# Reshaping an antibody against a halobacterial DUF3194 protein

Our target today is a DUF3194 domain-containing protein from Halobacteria. The site we are looking at is mostly helical and includes several acidic side chains.

Here is the target: MTSDTDADADVGSETDEPSDETVVQTASDAAEGLIFSRYKQSEVRDYDVTITFEDGVLEVDVYLNAPDEEDGPDPERVADDAALAARQAVDELFADGQ

And here is our starting antibody Fv: VH: QVQLQESGPGLVKPSETLSLTCTVSGFSISGPFWHWVRQAPGKGLEWLGVIAGGIAKKYNTPFTSRLTISVDTSKNQFSLKLSSVTAADTAVYYCARRGRDFDTHWGQGTLVTVSS VL: EIVLTQSPDFQSVTPKEKVTITCRASQSIVNILHWYQQKPDQSPKLLIKHASTLESGIPSRFSGSGSGTDFTLTINSLEAEDAATYYCQQVDDVPYTFGQGTKLEIK

Predicted starting complex, target first:
Amino acid sequence: MTSDTDADADVGSETDEPSDETVVQTASDAAEGLIFSRYKQSEVRDYDVTITFEDGVLEVDVYLNAPDEEDGPDPERVADDAALAARQAVDELFADGQ
Amino acid sequence: QVQLQESGPGLVKPSETLSLTCTVSGFSISGPFWHWVRQAPGKGLEWLGVIAGGIAKKYNTPFTSRLTISVDTSKNQFSLKLSSVTAADTAVYYCARRGRDFDTHWGQGTLVTVSS
Amino acid sequence: EIVLTQSPDFQSVTPKEKVTITCRASQSIVNILHWYQQKPDQSPKLLIKHASTLESGIPSRFSGSGSGTDFTLTINSLEAEDAATYYCQQVDDVPYTFGQGTKLEIK
Repeated sequence: MTSDTDADADVGSETDEPSDETVVQTASDAAEGLIFSRYKQSEVRDYDVTITFEDGVLEVDVYLNAPDEEDGPDPERVADDAALAARQAVDELFADGQ
Repeated sequence: QVQLQESGPGLVKPSETLSLTCTVSGFSISGPFWHWVRQAPGKGLEWLGVIAGGIAKKYNTPFTSRLTISVDTSKNQFSLKLSSVTAADTAVYYCARRGRDFDTHWGQGTLVTVSS
Repeated sequence: EIVLTQSPDFQSVTPKEKVTITCRASQSIVNILHWYQQKPDQSPKLLIKHASTLESGIPSRFSGSGSGTDFTLTINSLEAEDAATYYCQQVDDVPYTFGQGTKLEIK
């Protein structure tokens, strides 16, 4: 009957908080999506998105190695924007649970 | 196993909105890239658009005014809406997932006919 | 928009022959080009990723080469089951366009 290892889902409630895994994946996907909305796949030399979510605290760290050309995107700004996108996606995830 | 399955009406009247849903199993819908692709009978593949990370949406140029792609994480689904359809929109519609390292999964495809 | 032009559009081939299909991109996509096989009434099936990497489960008679703008799919010693339509796709920049397709038929 109960298949949920977290147990205790409220009767009649569909507003249970997202799992930690869902939060981490949502944040990571949003950051990646932002990066590649600004750069072609071939322009990004390397990147890493590290998400931790512990005790309701989300930490997002984005590393991005991409061209810093005068008429192109600024990789530091894109990394900052990606981290912001991750936080916003998680905020929306919790708001959708309303 | 990972599966994607398109669903929706197979017949749509001209000027109405074509709506399709892709149901995903074996993966969280919050995956990195979710695409719609179509193929008119006897023709080639046409990329329609992508939603990346549930947020970044990009559409093929001819469809920017008519196409909406959205995600419903609670149902593990993503959807396509194409407004103001004509007979030229008759096609097999595919959903597809693209993961890191180009790990790909395609749905079976569903035929949508636009006819009076 | 990056246009992919395949050649030939159609080829009638004899089993055991070597088949070469080309894909030319309108601008450099480095190696962000993928090859699909599609048989009638089926979804596209990935054969080659990143120009030259063979997808797991795909027979070794398939290979890909090229970078920049010129790419080639090769089928060494064609099998009857290889009759299909082949598409290249670039996934470097949106829109993620496909080539127009190359239909292979068995003589």

I'll mark antibody residues HC for the heavy chain and LC for the light chain, numbered sequentially along each rather than by an antibody scheme. Every structure and every shift in binding is computed, not measured.

At the start, HC R100 forms a salt bridge with target E32, while HC A52 and HC K58 rest against target G33 and S37. The light chain meets target K40, Q41 and S42. We compare each variant with the baseline, meaning the best design so far.

## 1. LC D92→Y

We begin in CDR-L3 with LC D92→Y, and predicted affinity decreases sharply. The aspartate hydrogen-bonds to the backbone of target Q41 and S42 and to the S42 side chain. With tyrosine, the antibody cannot be placed reliably. Presumably a large ring cannot stand in for that compact carboxylate.

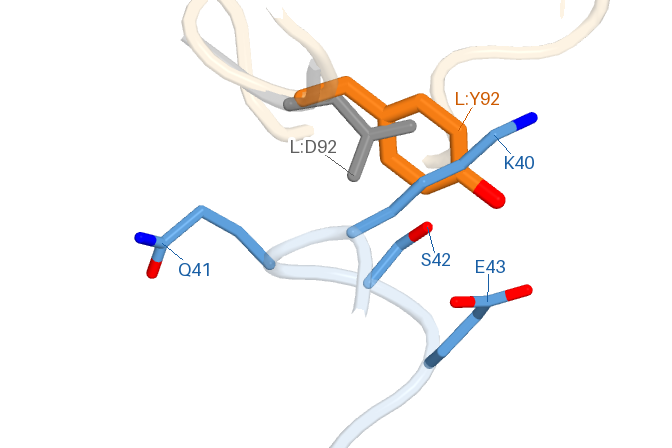
LC D92→Y is overlaid on the baseline pose, with the old side chain gray, the new one orange and target K40 to E43 blue. Dashes in these pictures mark polar contacts in a single prediction; a bond that most other predictions lack is treated as absent in the text.

## 2. LC D92→W

LC D92→W is predicted to impair binding severely. Again, no dependable pose emerges. Tryptophan is bulkier still, and its side chain has no oxygen to accept hydrogen bonds from target Q41 and S42, which may explain the loss. We keep aspartate.

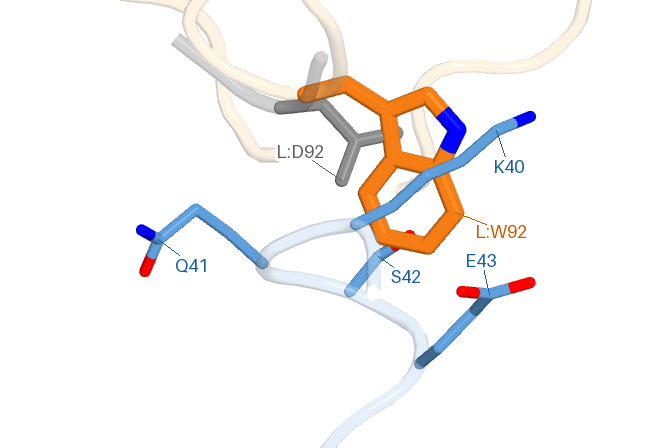
LC D92→W is overlaid on the baseline pose beside target K40 to E43.

## 3. HC S30→H/G31→Y

Over in CDR-H1, HC S30→H/G31→Y is expected to hurt binding. The original residues only graze the target around T26 and D29. Histidine now lies against target A89, E92 and L93 and hydrogen-bonds to E92, while tyrosine meets target D29. HC K58 loses target S37, but the contacts offer no clear explanation. Notice that touching more need not help.

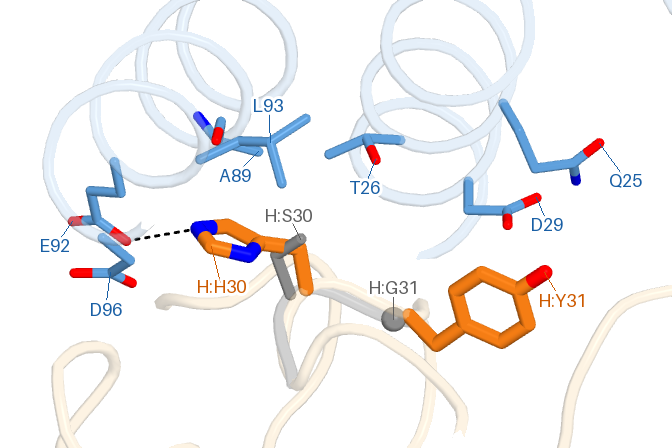
HC S30→H/G31→Y appears near target D29, A89, E92 and L93, with the baseline overlaid on the new pose.

## 4. HC K58→E/R100→K/T104→V

With HC K58→E/R100→K/T104→V, predicted affinity decreases. In CDR-H3, lysine still touches target E32 but lacks arginine's salt bridge, and HC 104 has no stable contact either way. In CDR-H2, glutamate only skims target S37 and brings negative charge toward an acidic protein. Either weakened contact could matter, and a new salt bridge from HC R97 to target D29 apparently cannot compensate.

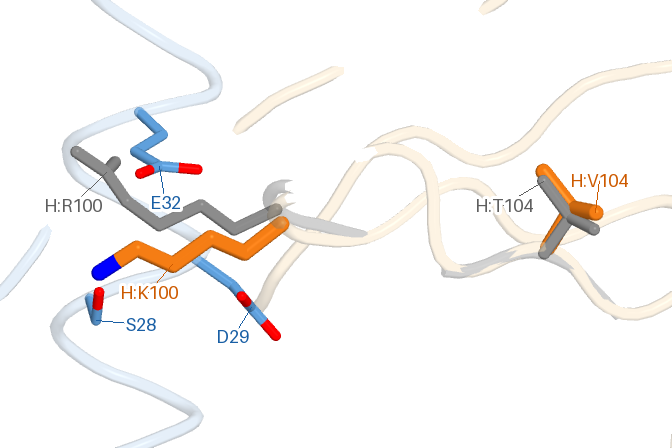
HC R100→K/T104→V is shown with target S28, D29 and E32, the baseline overlaid on the new pose.

## 5. HC R98→Q/R100→S

Staying in CDR-H3, HC R98→Q/R100→S is predicted to impair binding. HC 98 brushes target Q41 before and after, while serine replaces the salt bridge to target E32 with a hydrogen bond. HC K58 also loses target S37, and LC I32 loses target S42. Removing two positive charges plausibly weakens attraction to this acidic surface.

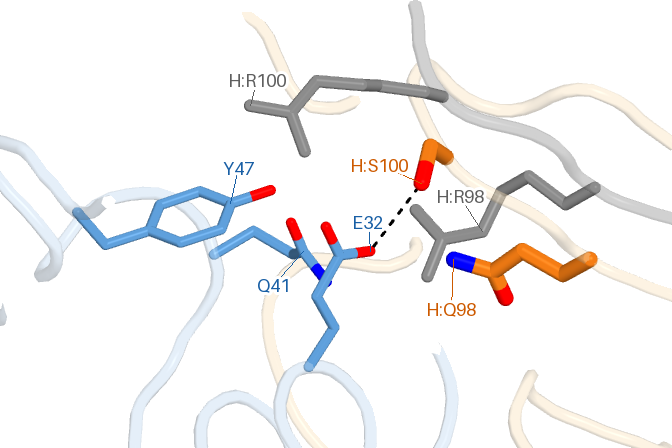
HC R98→Q/R100→S is shown with target E32, Q41 and Y47.

## 6. HC P32→L

Now take HC P32→L in CDR-H1: predicted affinity decreases. Proline hardly reaches target D29, whereas leucine presses against it, so lost contact is not the explanation. Perhaps a larger hydrocarbon is a poor neighbor for a carboxylate that favors water.

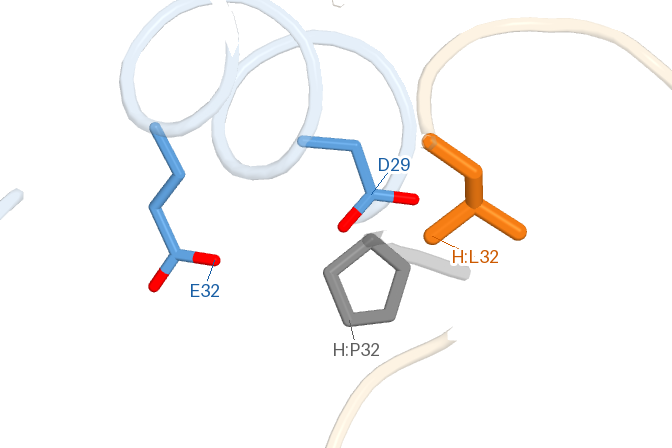
HC P32→L is shown beside target D29 and E32.

## 7. HC A52→T/LC D92→H

The pair HC A52→T/LC D92→H is expected to hurt binding badly. In the baseline, alanine sits against target G33 and aspartate bonds to target Q41 and S42. The variant's pose is too uncertain to read. Our earlier results point toward the lost aspartate, although threonine may contribute.

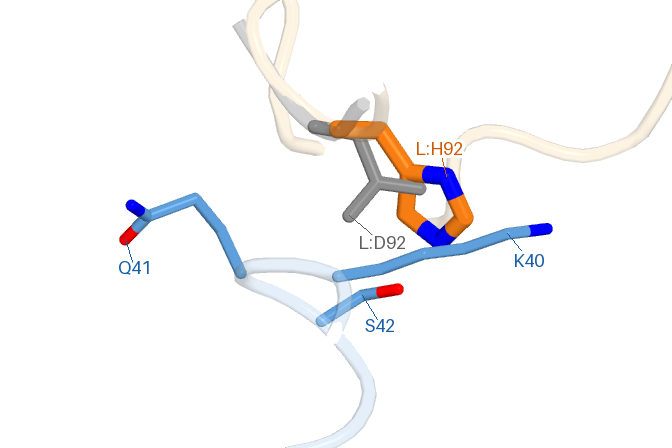
LC D92→H is overlaid on the baseline pose beside target K40, Q41 and S42.

## 8. HC G53→N/HC R100→V/LC D92→T

For HC G53→N/HC R100→V/LC D92→T, predicted affinity decreases steeply. We replace a CDR-H2 glycine that skims target D29 and A30, the arginine paired with target E32, and the aspartate bonded to target Q41 and S42. No trustworthy pose results, and we cannot divide the blame among the changes.

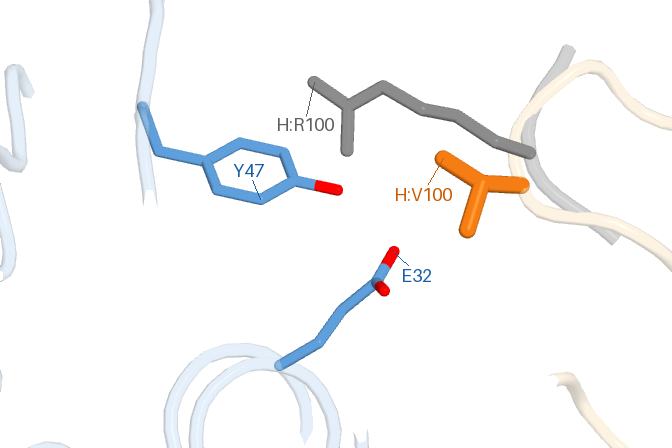
HC R100→V is overlaid on the baseline pose near target E32 and Y47.

## 9. HC R98→Q/LC I29→V

HC R98→Q/LC I29→V leaves predicted affinity about the same, so the baseline stays. Glutamine grazes target Q41 just as arginine does, and LC 29, in CDR-L1, makes no lasting contact in either form. HC K58 loses target S37 without evident cost. This suggests that HC R100→S is the more damaging change in variant 5.

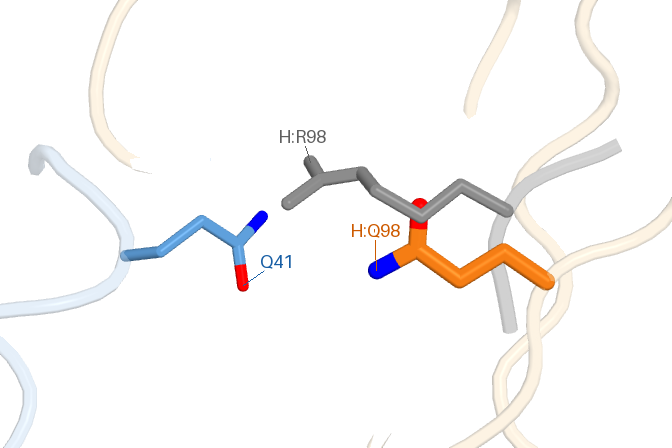
HC R98→Q is shown beside target Q41.

## 10. HC I55→L

In CDR-H2, HC I55→L is predicted to impair binding. Isoleucine lightly touches target A85 and A89, and leucine holds no consistent contact. Moving the branch point may spoil the fit, though such faint contacts explain little.

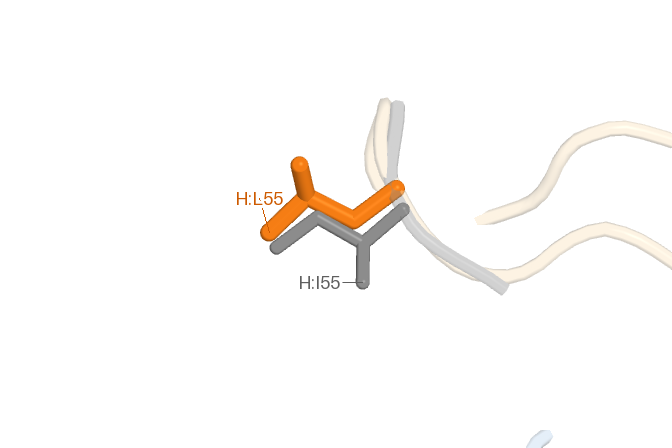
HC I55→L is shown with the baseline overlaid on the new pose and no target residue near enough to draw.

## 11. HC A56→Y/LC V30→G

HC A56→Y/LC V30→G is expected to hurt binding. The CDR-H2 alanine just reaches target G33 and S37, and the CDR-L1 valine rests on target S42. The new contacts are uncertain because the antibody has no reliable placement. Tyrosine might crowd the helix, or glycine might give up useful packing.

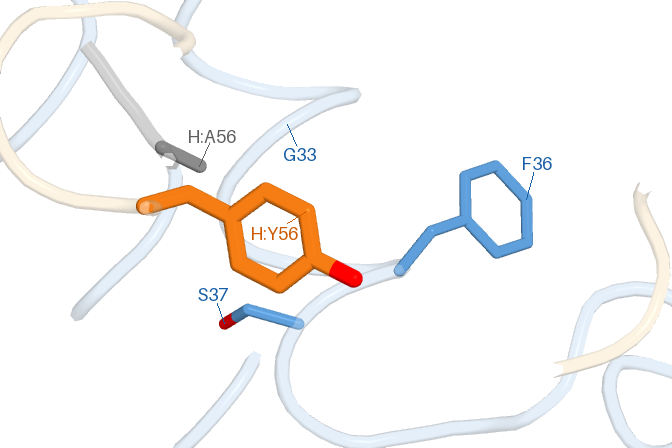
HC A56→Y is shown with target G33, F36 and S37.

## 12. HC A52→Y/LC I32→F

With HC A52→Y/LC I32→F, predicted affinity increases, and both changes enter the baseline. Where alanine touches only target G33, tyrosine spreads across G33, F36 and S37. Glycine leaves an open patch on a helix, which plausibly suits a flat ring. In CDR-L1, phenylalanine keeps isoleucine's contacts with target Q41 and S42. HC R100 also gains packing against target E32. We can credit only the pair.

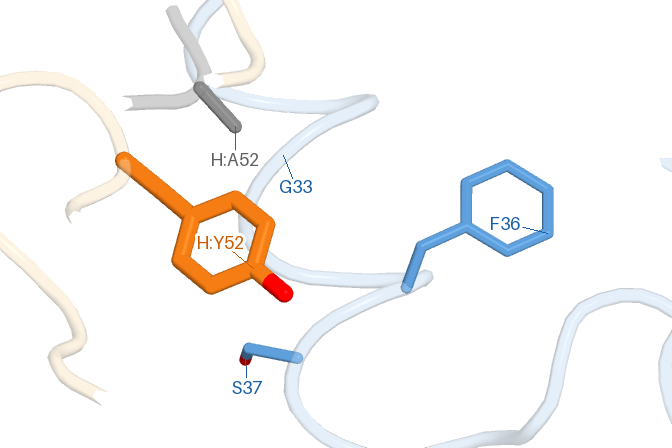
HC A52→Y is shown with target G33, F36 and S37.

## 13. LC D92→H

On this baseline, LC D92→H alone is predicted to impair binding severely. Aspartate here leans on target K40 as well as bonding to Q41 and S42, and histidine leaves the pose unresolved. This change could therefore account for variant 7 by itself. The likely requirement is a short hydrogen-bond acceptor with the aspartate's geometry.

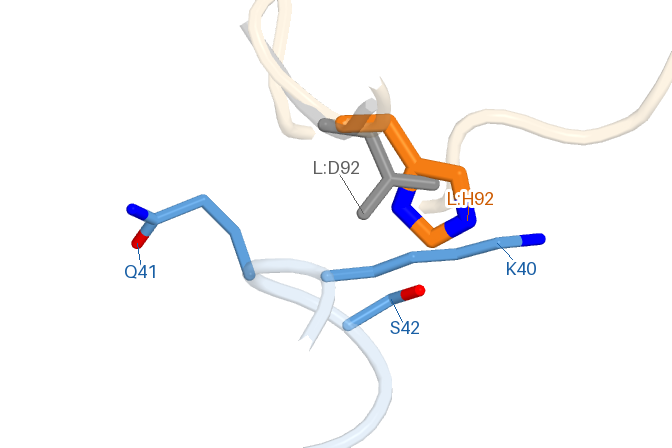
LC D92→H is overlaid on the baseline pose next to target K40, Q41 and S42.

## 14. HC F33→M

Back in CDR-H1, HC F33→M is expected to help binding, and we carry it forward. Both side chains lie against target F36, so the contacts alone don't tell us why. My inference is that flexible methionine settles against that ring more comfortably than rigid phenylalanine.

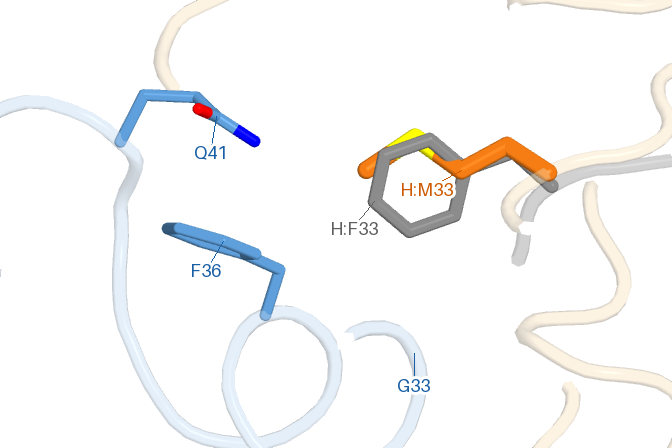
HC F33→M is shown with target G33, F36 and Q41.

## 15. HC Y52→S/LC F32→I

Make HC Y52→S/LC F32→I, and predicted affinity decreases greatly. Serine keeps none of tyrosine's hold on target G33, F36 and S37, while isoleucine still meets target Q41 and S42. The antibody shifts: HC M33 leaves target F36 and HC I55 leaves target A85, although HC R97 gains a salt bridge to target D29. The missing tyrosine is the likelier cause, but it isn't isolated. We retain both aromatics.

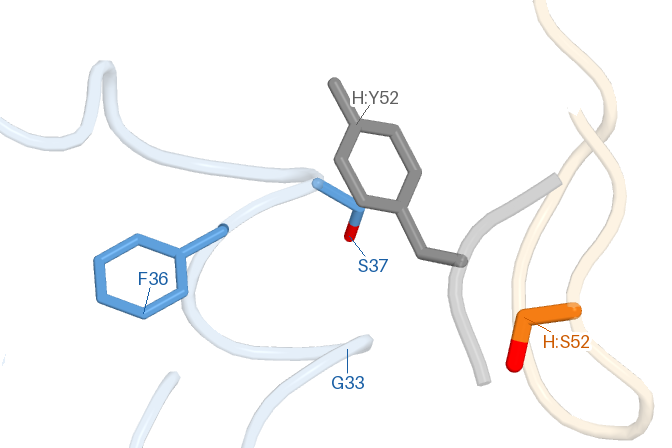
HC Y52→S is shown with target G33, F36 and S37.

## 16. HC P32→A/K57→P/R100→F

HC P32→A/K57→P/R100→F is predicted to improve binding, and we keep all three changes. In the baseline, arginine forms salt bridges with target D29 and E32 and a hydrogen bond with S28. Phenylalanine instead packs against target S28, E32 and V49, with a backbone hydrogen bond to D29. Alanine preserves proline's contact with target D29, and HC 57, in CDR-H2, has no stable contact before or after.

The pose moves, too. HC R97 pairs with target D29, HC D101 makes a backbone hydrogen bond to target E32, and HC S30 reaches target A89. Meanwhile, HC I55 loses target A85 and LC V30 loses target S42. Neighbors may be taking over arginine's polar role while the ring adds packing, but the gain belongs to the combination.

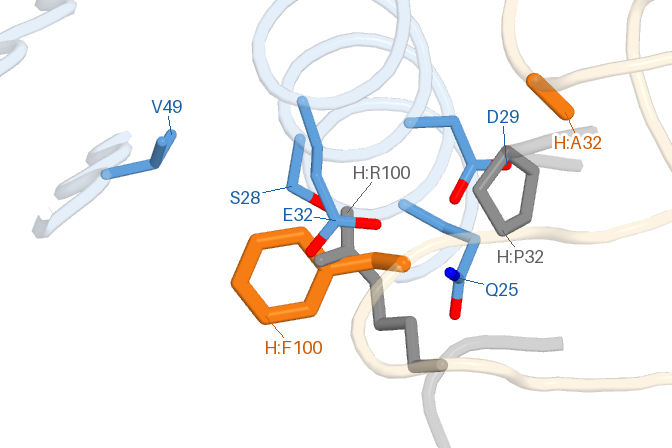
HC P32→A/R100→F is shown with target Q25, S28, D29, E32 and V49.

## What this target wants

Variant 16 is our best design overall, with predicted binding far better than at the start. It carries HC P32→A/F33→M/A52→Y/K57→P/R100→F and LC I32→F.

Here is its sequence: VH: QVQLQESGPGLVKPSETLSLTCTVSGFSISGAMWHWVRQAPGKGLEWLGVIYGGIAPKYNTPFTSRLTISVDTSKNQFSLKLSSVTAADTAVYYCARRGFDFDTHWGQGTLVTVSS VL: EIVLTQSPDFQSVTPKEKVTITCRASQSIVNFLHWYQQKPDQSPKLLIKHASTLESGIPSRFSGSGSGTDFTLTINSLEAEDAATYYCQQVDDVPYTFGQGTKLEIK

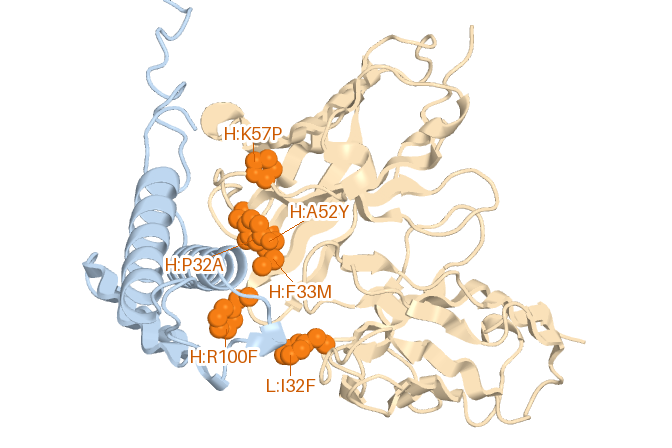
The whole final complex shows the target in pale blue and the antibody in pale orange, with side chains that differ from the start as orange spheres.

So what do the predictions favor? First, keep aspartate at LC 92, hydrogen-bonded to target Q41 and S42. Every variant that replaces it fares far worse.

Second, they favor well-fitted packing: tyrosine at HC 52 over target G33 and S37, together with phenylalanine at LC 32 against target Q41 and S42. Methionine at HC 33, against target F36, is the one gain traced to a single change.

Third, give target D29 and E32 polar partners. Arginine at HC 100 serves, and variants with lysine, serine or valine there all lose ground, though always alongside other changes. The preferred arrangement has phenylalanine there, accompanied by HC A32 and HC P57, while HC R97 and HC D101 engage the acids.

Finally, the predictions argue against rings at LC 92, leucine at HC 32 or HC 55, and shrinking HC 52 and LC 32 together. And be wary of adding bulk at HC 30 and HC 31, where extra contact comes with lower predicted affinity.